The target is the Toprim domain of recombination protein RecR from Azoarcus sp.: ATLCVVEMPADLAMIEQTQSYNGLYYVLMGRLSPLDGVGPRELGLERLIARATDGEVKEVILATNFTNEGEATAHTVATLLGARGVKVSRISRGVP

The starting design is an 84-residue minibinder: DLEAEIYEVMHKYMAIQYLRADGLHDAEVKSVTFRRDGDTITITLVYNVPTITLTNDGGRPTARVTRRVSKRLHRRLYNLARIL

Structure prediction before any mutation:
Amino acid sequence: ATLCVVEMPADLAMIEQTQSYNGLYYVLMGRLSPLDGVGPRELGLERLIARATDGEVKEVILATNFTNEGEATAHTVATLLGARGVKVSRISRGVP
Amino acid sequence: DLEAEIYEVMHKYMAIQYLRADGLHDAEVKSVTFRRDGDTITITLVYNVPTITLTNDGGRPTARVTRRVSKRLHRRLYNLARIL
Repeated sequence: ATLCVVEMPADLAMIEQTQSYNGLYYVLMGRLSPLDGVGPRELGLERLIARATDGEVKEVILATNFTNEGEATAHTVATLLGARGVKVSRISRGVP
Repeated sequence: DLEAEIYEVMHKYMAIQYLRADGLHDAEVKSVTFRRDGDTITITLVYNVPTITLTNDGGRPTARVTRRVSKRLHRRLYNLARIL
């Protein structure tokens, strides 16, 4: 199965409008932001890693926004999942 | 330990971005150490230029750097310590 990681529900809705993606979603409800006090604990990254490494998920698509915070979130998740043998791709929103 | 791994990856990435944004374009990480001692979480980031120690002591963040740095860089490192 493929898991698409987005920051917010609105991002999921935008990807659904393309009608090109038929996999699972994981909605973070935020992004890593030192300024806003949102760290890995607040964002629940342990839970995401566990979900993506449960044996069902074979590929993760990181569709966080192309902002400094979205890139930091994507980099962190990609590094951890890559170390665990999960195939990871990085896309902009709306381009699966 | 997954928690330590997550914090190490995130803080290493963010700190290097801040160093480079402050003009330290050749910064390379040499080591990253995560330590939890009770309510105190410490990350020590050794780069080829400075050593950075970020600590959150029960909700009280601090950022130490082994050289003078701009107020902007120190503020960004302080915020990075806040989310430990």

The site combines a target loop, running from Leu32 through Pro34 to Gly39, with neighbouring helices that carry Pro40, Leu45, Ala72, His75, Thr76, Thr79 and Leu80. The target's charged Arg41, Glu46 and Arg84 border this surface. The binder lays its first helix across the site, while the end of its second helix meets the loop. All structures and outcomes here are computed predictions, untested by experiment.

Q: The starting sequence is the first working design. Its Ile83, on the second helix, rests against target Pro34, Gly37, Val38 and Gly39. What does I83K do?

A: The variant scores about the same and is not kept. Lys83 still touches target Pro34 and Gly37 and hydrogen-bonds to the Gly37 backbone, which may offset the packing lost at Val38 and Gly39.

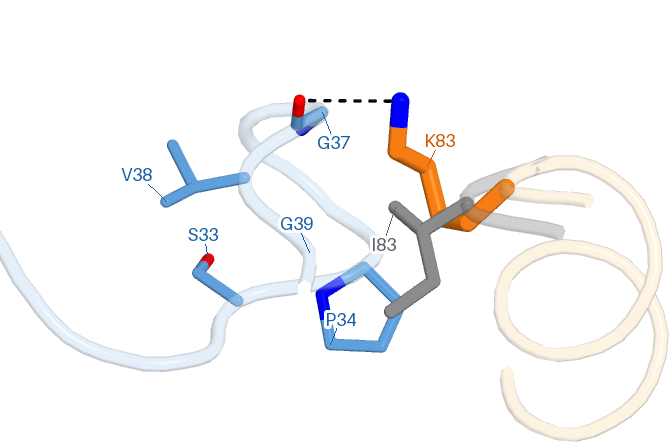
I83K beside target Pro34 and Gly37 to Gly39, with the old side chain gray, the new one orange and target residues blue. The close-ups each come from a single predicted structure, whose polar contacts are dashed; the discussion ignores those that don't recur across predictions.

Q: Binder Met14, on the first helix, touches target Pro34 and Ala72, and Ile83 covers the loop. How do M14V and I83S fare together?

A: The pair is predicted to bind worse and is dropped. Val14 only grazes target Pro34, and Ser83 keeps Pro34 but leaves the rest of the loop. Shortening both side chains probably removes too much packing, though neither can be blamed alone.

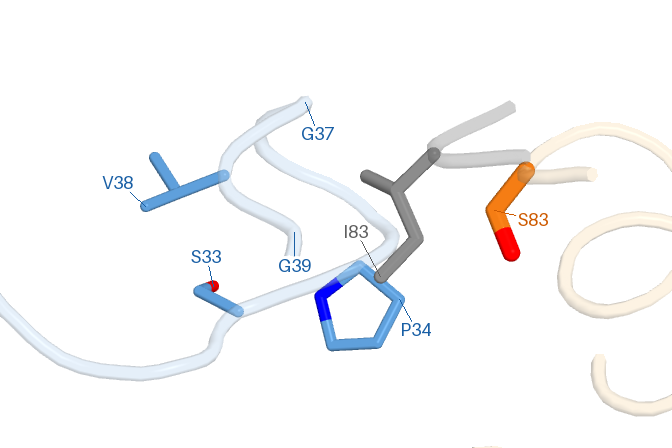
I83S beside target Pro34 and Gly37 to Gly39.

Q: Binder Val9 lies on target Thr76 and Thr79, Tyr18 skims target Pro34, and Ile83 meets the loop. What comes of V9I, Y18L and I83V?

A: The modelled interaction is essentially unchanged, so the working design stays. Ile9 additionally reaches target Leu80, Leu18 makes no lasting contact, and Val83 retains the loop contacts. These hydrophobic replacements seem to be tolerated as a group.

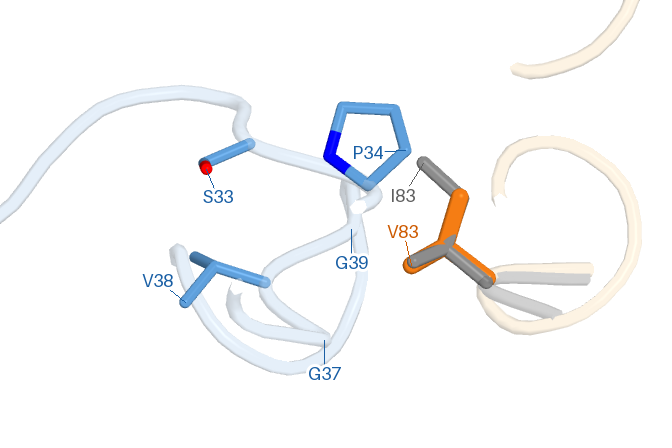
I83V with target Pro34, Gly37, Val38 and Gly39.

Q: Binder Ile83 packs against a loop with exposed backbone groups. What happens with the polar change I83N?

A: This is probably a weaker binder in the prediction, and it is set aside. Asn83 hydrogen-bonds to the backbone of target Pro34, Val38 and Gly39, but packs less widely, and binder Arg82 loses its bond to target Leu35. Polar groups must shed water to pair up, so the new bonds may not repay their cost.

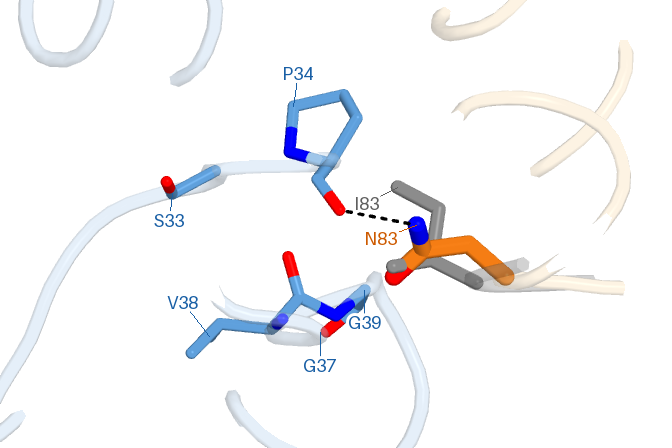
I83N beside target Pro34 and Gly37 to Gly39.

Q: Binder Arg36, on the first strand, sits near the similarly charged target Arg41. What is the effect of R36K?

A: The variant scores level with the working design and is not adopted. Lys36 is still positive and still near target Arg41, so any repulsion presumably remains.

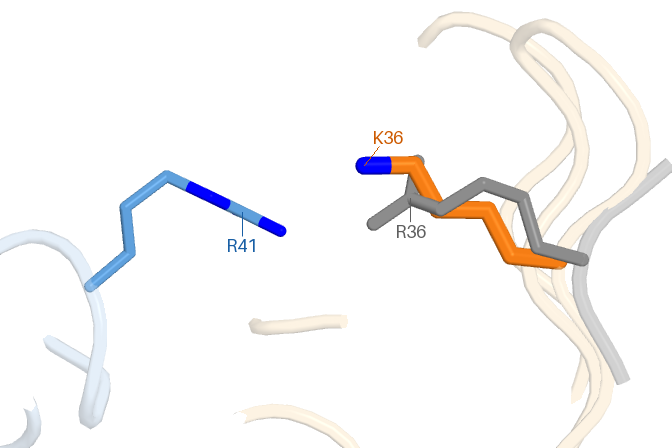
R36K with target Arg41.

Q: Binder Tyr13 leans on target Ala72 and His75, Tyr18 skims target Pro34, and Arg82 bonds to the backbone of target Leu35. What follows from Y13D, Y18L and R82I?

A: The variant is predicted to bind far worse and is discarded. It cannot be placed on the target with confidence, so its contacts are unknown. Losing the aromatic packing, the hydrogen bond or both could be responsible.

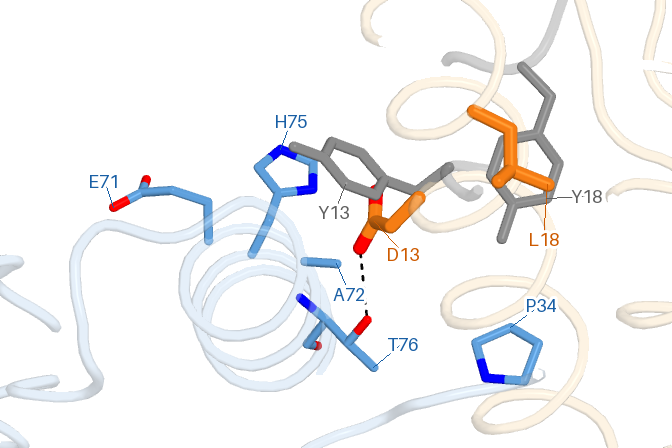
Y13D and Y18L with target Pro34, Ala72 and His75.

Q: Binder Glu3 brushes target Arg41 and Glu46, while Val9 lies on target Thr76 and Thr79. How do E3N and V9S compare?

A: Predicted binding holds steady, and neither change is kept. Asn3 hydrogen-bonds to target Glu46, and Ser9 to target Thr76 while leaving Thr79. A small hydroxyl group can suit a threonine neighbour, perhaps making up for reduced packing.

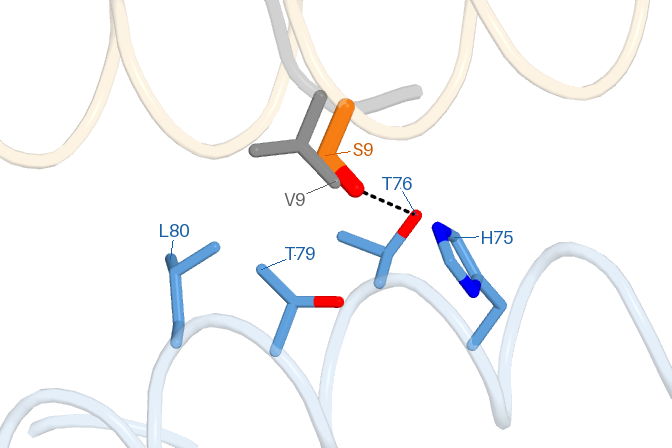
V9S with target His75, Thr76, Thr79 and Leu80.

Q: Binder Ile52, on the third strand, has no regular target contact, and Arg82 bonds to the backbone of target Leu35. What about I52V with R82K?

A: The variant scores about the same, leaving the working design in place. Val52 stays off the interface and Lys82 makes the same backbone bond, suggesting that either donor can serve.

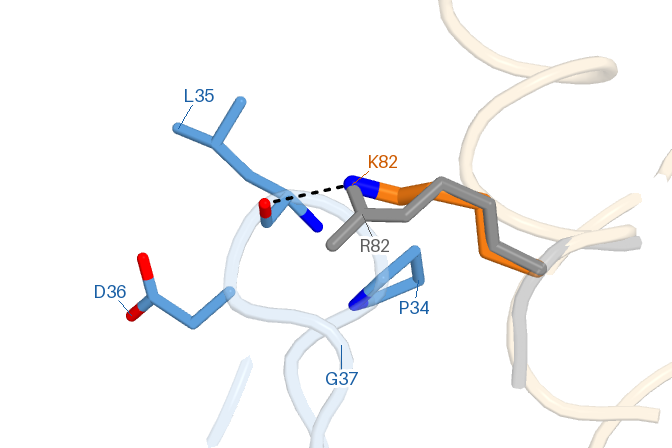
R82K beside target Pro34 to Gly37.

Q: Binder Ile41, on the second strand, grazes target Arg41, and Ile83 covers the loop. What do I41E and I83Y do?

A: The modelled interaction gets weaker, and the pair is dropped. Glu41 finds no stable partner on the target. Tyr83 bonds to the backbone of target Gly37 and Val38, but binder Met10 and Leu80 lose target Pro34. The bulky ring may disturb nearby packing, although its effect is not isolated.

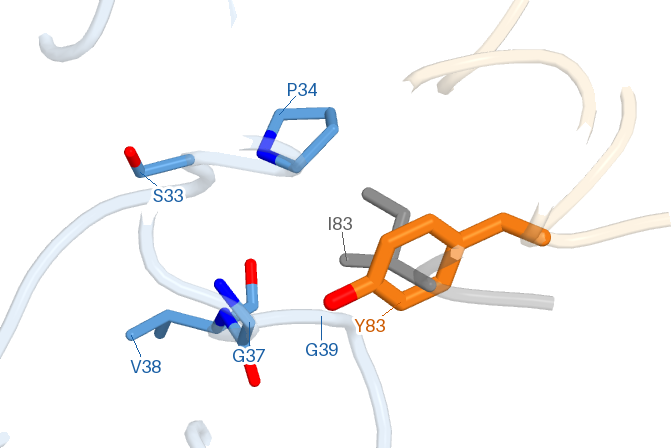
I83Y with target Pro34, Gly37, Val38 and Gly39.

Q: Binder Ile83 spans target Pro34 and Gly37 to Gly39. How does I83V fare alone?

A: It scores slightly above the working design and is carried forward. Val83 keeps target Gly37, Val38 and Gly39 while giving up Pro34. A smaller branched side chain may fit this glycine-rich loop a little more comfortably.

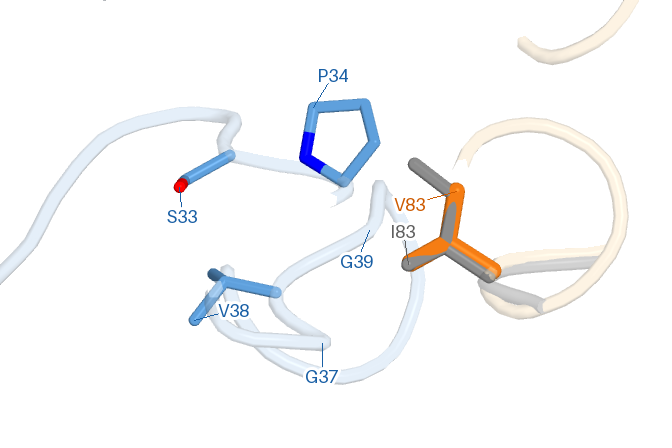
I83V beside target Pro34 and Gly37 to Gly39.

Q: Binder Leu2 touches target Glu46 and Ile49, Tyr7 rests on target Pro40, and Val83 meets the loop. What results from L2D, Y7W and V83I?

A: The variant is expected to be a weaker binder and is not kept. Asp2 gains a salt bridge to target Arg84 but loses Ile49, Trp7 adds target Arg41, and Ile83 regains target Pro34. Lost hydrophobic contact at position 2 may contribute, along with undoing the valine change.

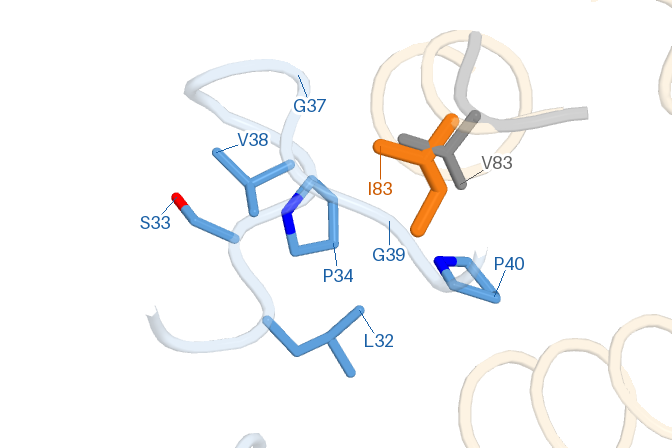
V83I with target Pro34 and Gly37 to Pro40.

Q: Binder Met10 sits against target Leu32, Pro34 and Pro40, while Arg68, in a binder loop, is off the interface. What happens with M10Y and R68K?

A: Predicted binding is about equal, so the working design stands. Tyr10 keeps target Leu32 and Pro40 and trades Pro34 for Thr76, apparently an even exchange. Lys68 makes no lasting contact.

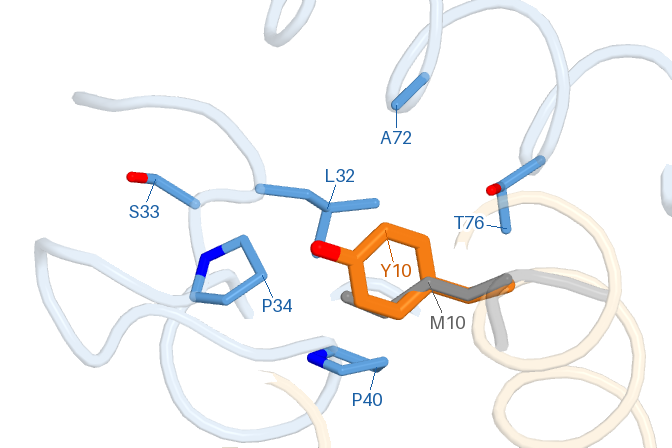
M10Y with target Leu32, Pro34, Pro40 and Thr76.

Q: Neither His11, on the binder's first helix, nor Glu28, in one of its loops, consistently touches the target. What do H11F and E28I do?

A: The variant is predicted to bind far better and becomes the working design. Phe11 and Ile28 also stay off the target, so the contacts do not explain the gain. One or both hydrophobic side chains might stabilize the binder's own fold.

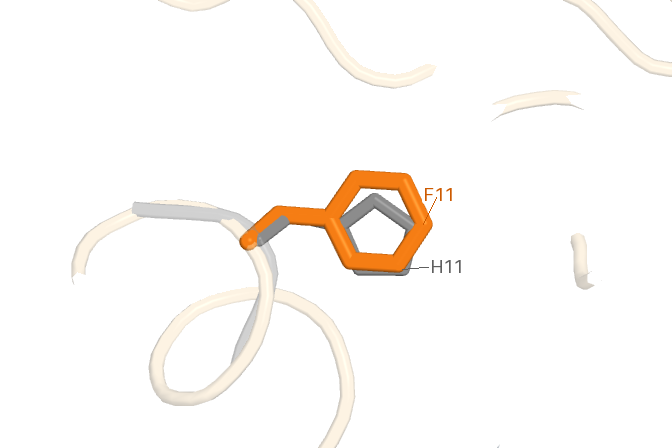
H11F, with no target residue near enough to be drawn.

Q: Binder Met10 still touches target Leu32, Pro34 and Pro40, and Val69, in a binder loop, has no regular target contact. How do M10Y and V69I fare?

A: The variant scores far below the working design and is discarded. Tyr10 holds target Leu32 and Pro40, Ile69 stays off the interface, and binder Met14 and Asn79 lose target Ala72 and Pro34, respectively. These modest losses do not readily explain so large a drop.

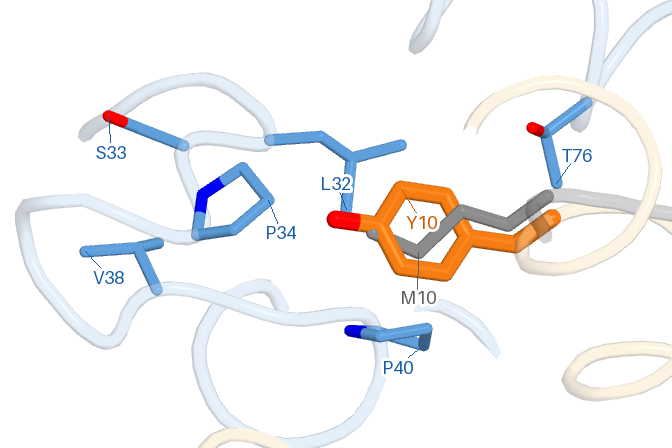
M10Y with target Leu32, Pro34, Val38 and Pro40.

Q: Binder Met10 has those same partners, Ile16 on the first helix has none on the target, and Arg36 lies near target Arg41. What comes of M10Y, I16D and R36K?

A: The modelled interaction gets stronger, and all three changes are carried forward. Tyr10 rests on target Leu32 and Pro40, Asp16 makes no lasting contact, and Lys36 is clear of target Arg41. Reduced repulsion might help, but the previous variant also lost that pairing, and R36K alone was neutral earlier. No single change earns the credit, and variants with Tyr10 evidently fare differently depending on the rest of the sequence.

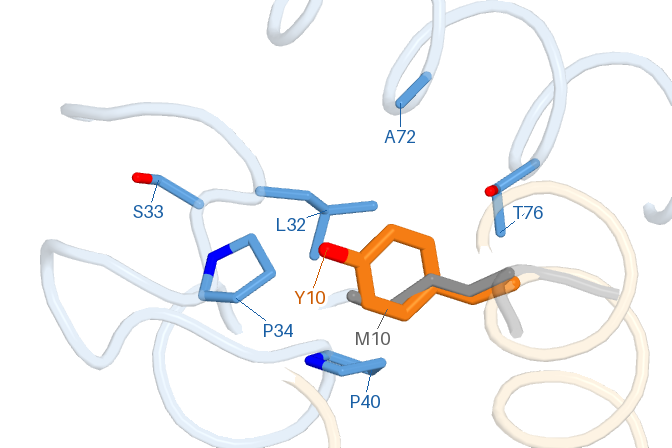
M10Y with target Leu32, Pro34, Pro40 and Ala72.

Q: Binder Val9 now nestles against target Thr76, Thr79 and Leu80. What is the effect of V9E?

A: The variant is expected to be a far weaker binder and is dropped. Glu9 hydrogen-bonds to target His75 and keeps the threonines but leaves Leu80, while binder Tyr7 loses target Pro40 and its bond to the Arg41 backbone. Partly burying a charge probably costs more than the new bond returns.

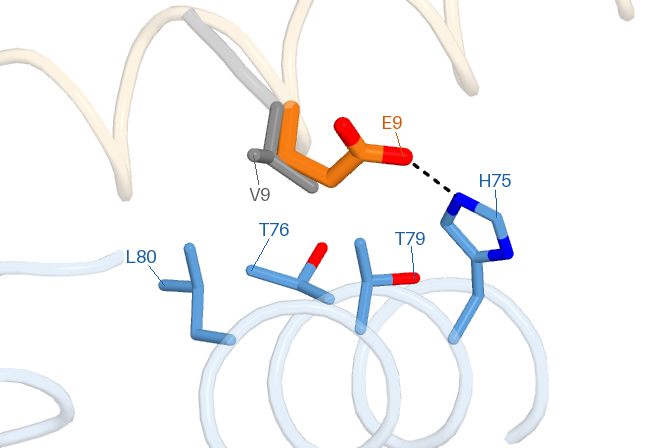
V9E with target His75, Thr76, Thr79 and Leu80.

Q: Binder Val9 occupies that same patch, Met14 touches target Pro34, and Arg64, on the binder's fourth strand, is off the interface. What about V9E, M14R and R64K?

A: This variant is predicted to bind far worse and is set aside. Glu9 bonds to target His75 and Thr79, Arg14 moves onto target Ala72, and Lys64 remains uninvolved. The binder shifts on the target, and its Glu5 loses a salt bridge to target Arg84. Given its effect alone, V9E is the likely main cause.

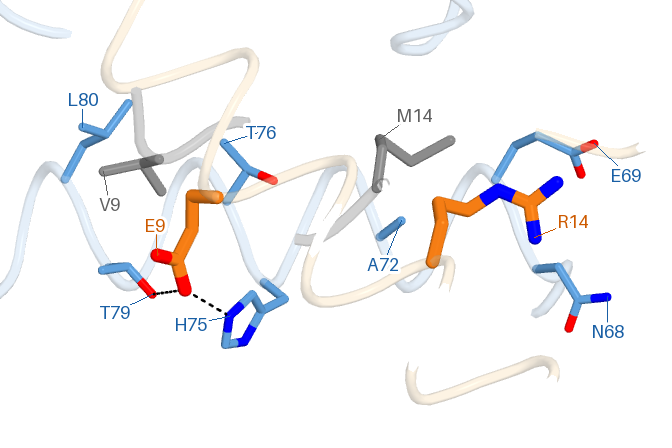
V9E and M14R with target Ala72, His75, Thr76 and Thr79.

Q: Binder Ile41 brushes target Arg41, and Val49, in a binder loop, has no regular target contact. What do I41T and V49L do?

A: The variant scores about the same and is not adopted. Neither Thr41 nor Leu49 consistently reaches the target, which may be why they matter little.

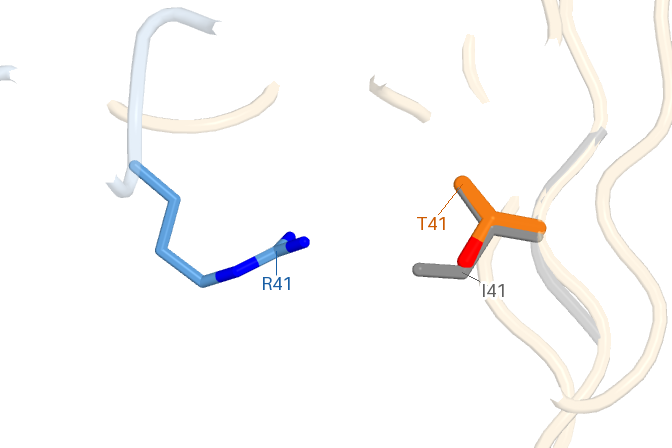
I41T with target Arg41.

Q: Binder Glu5, on the first helix, forms a salt bridge with target Arg84. What happens with E5D?

A: Predicted binding hardly moves, and the working design keeps Glu5. Asp5 forms the same bridge, suggesting that the shorter acid has enough reach.

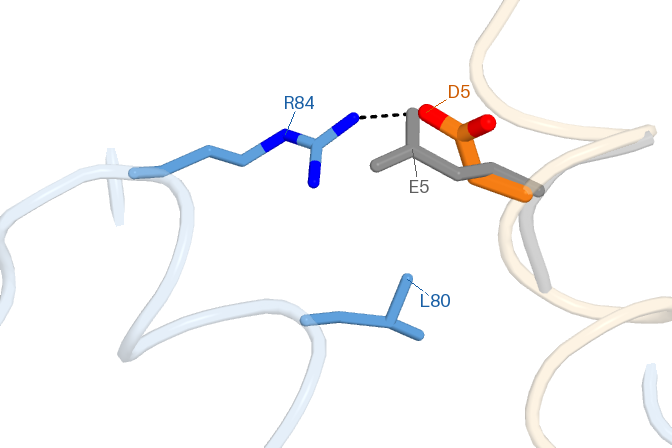
E5D with target Leu80 and Arg84.

The best design overall carries M10Y, H11F, I16D, E28I, R36K and I83V. Its interface is modelled with confidence, and it is predicted to bind far better than the start.

Its sequence is: DLEAEIYEVYFKYMADQYLRADGLHDAIVKSVTFRKDGDTITITLVYNVPTITLTNDGGRPTARVTRRVSKRLHRRLYNLARVL

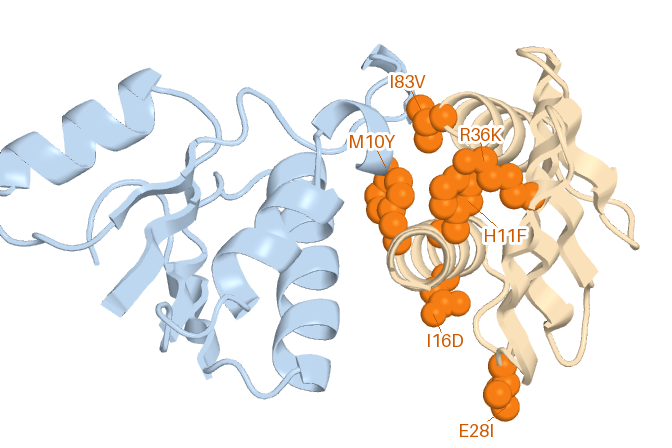
The final complex, with the target pale blue, the binder pale orange and the changed side chains as orange spheres.

For this target, the predictions favor a helix with a largely hydrophobic face. Binder Leu2 meets target Ile49, Ile6 meets target Pro40, Leu45 and Leu80, and Val9 meets target Thr76, Thr79 and Leu80. The binder's Tyr7, Tyr10, Tyr13 and Met14 extend that cover over target Pro40, Leu32, Ala72, His75 and Pro34, with methionine also workable at position 10. At the edges, either acid at binder position 5 pairs with target Arg84, and the backbone of binder Leu84 bonds to target Arg41.

At binder position 83, the predictions favor a compact hydrophobic side chain against target Gly37 to Gly39, with valine narrowly ahead of isoleucine. They also favor binder Phe11 and Ile28 as a pair, although neither is an interface residue. They argue against glutamate at position 9, against removing binder Tyr13, Tyr18 and Arg82 together, and against giving up hydrophobic packing merely to add a hydrogen bond or salt bridge.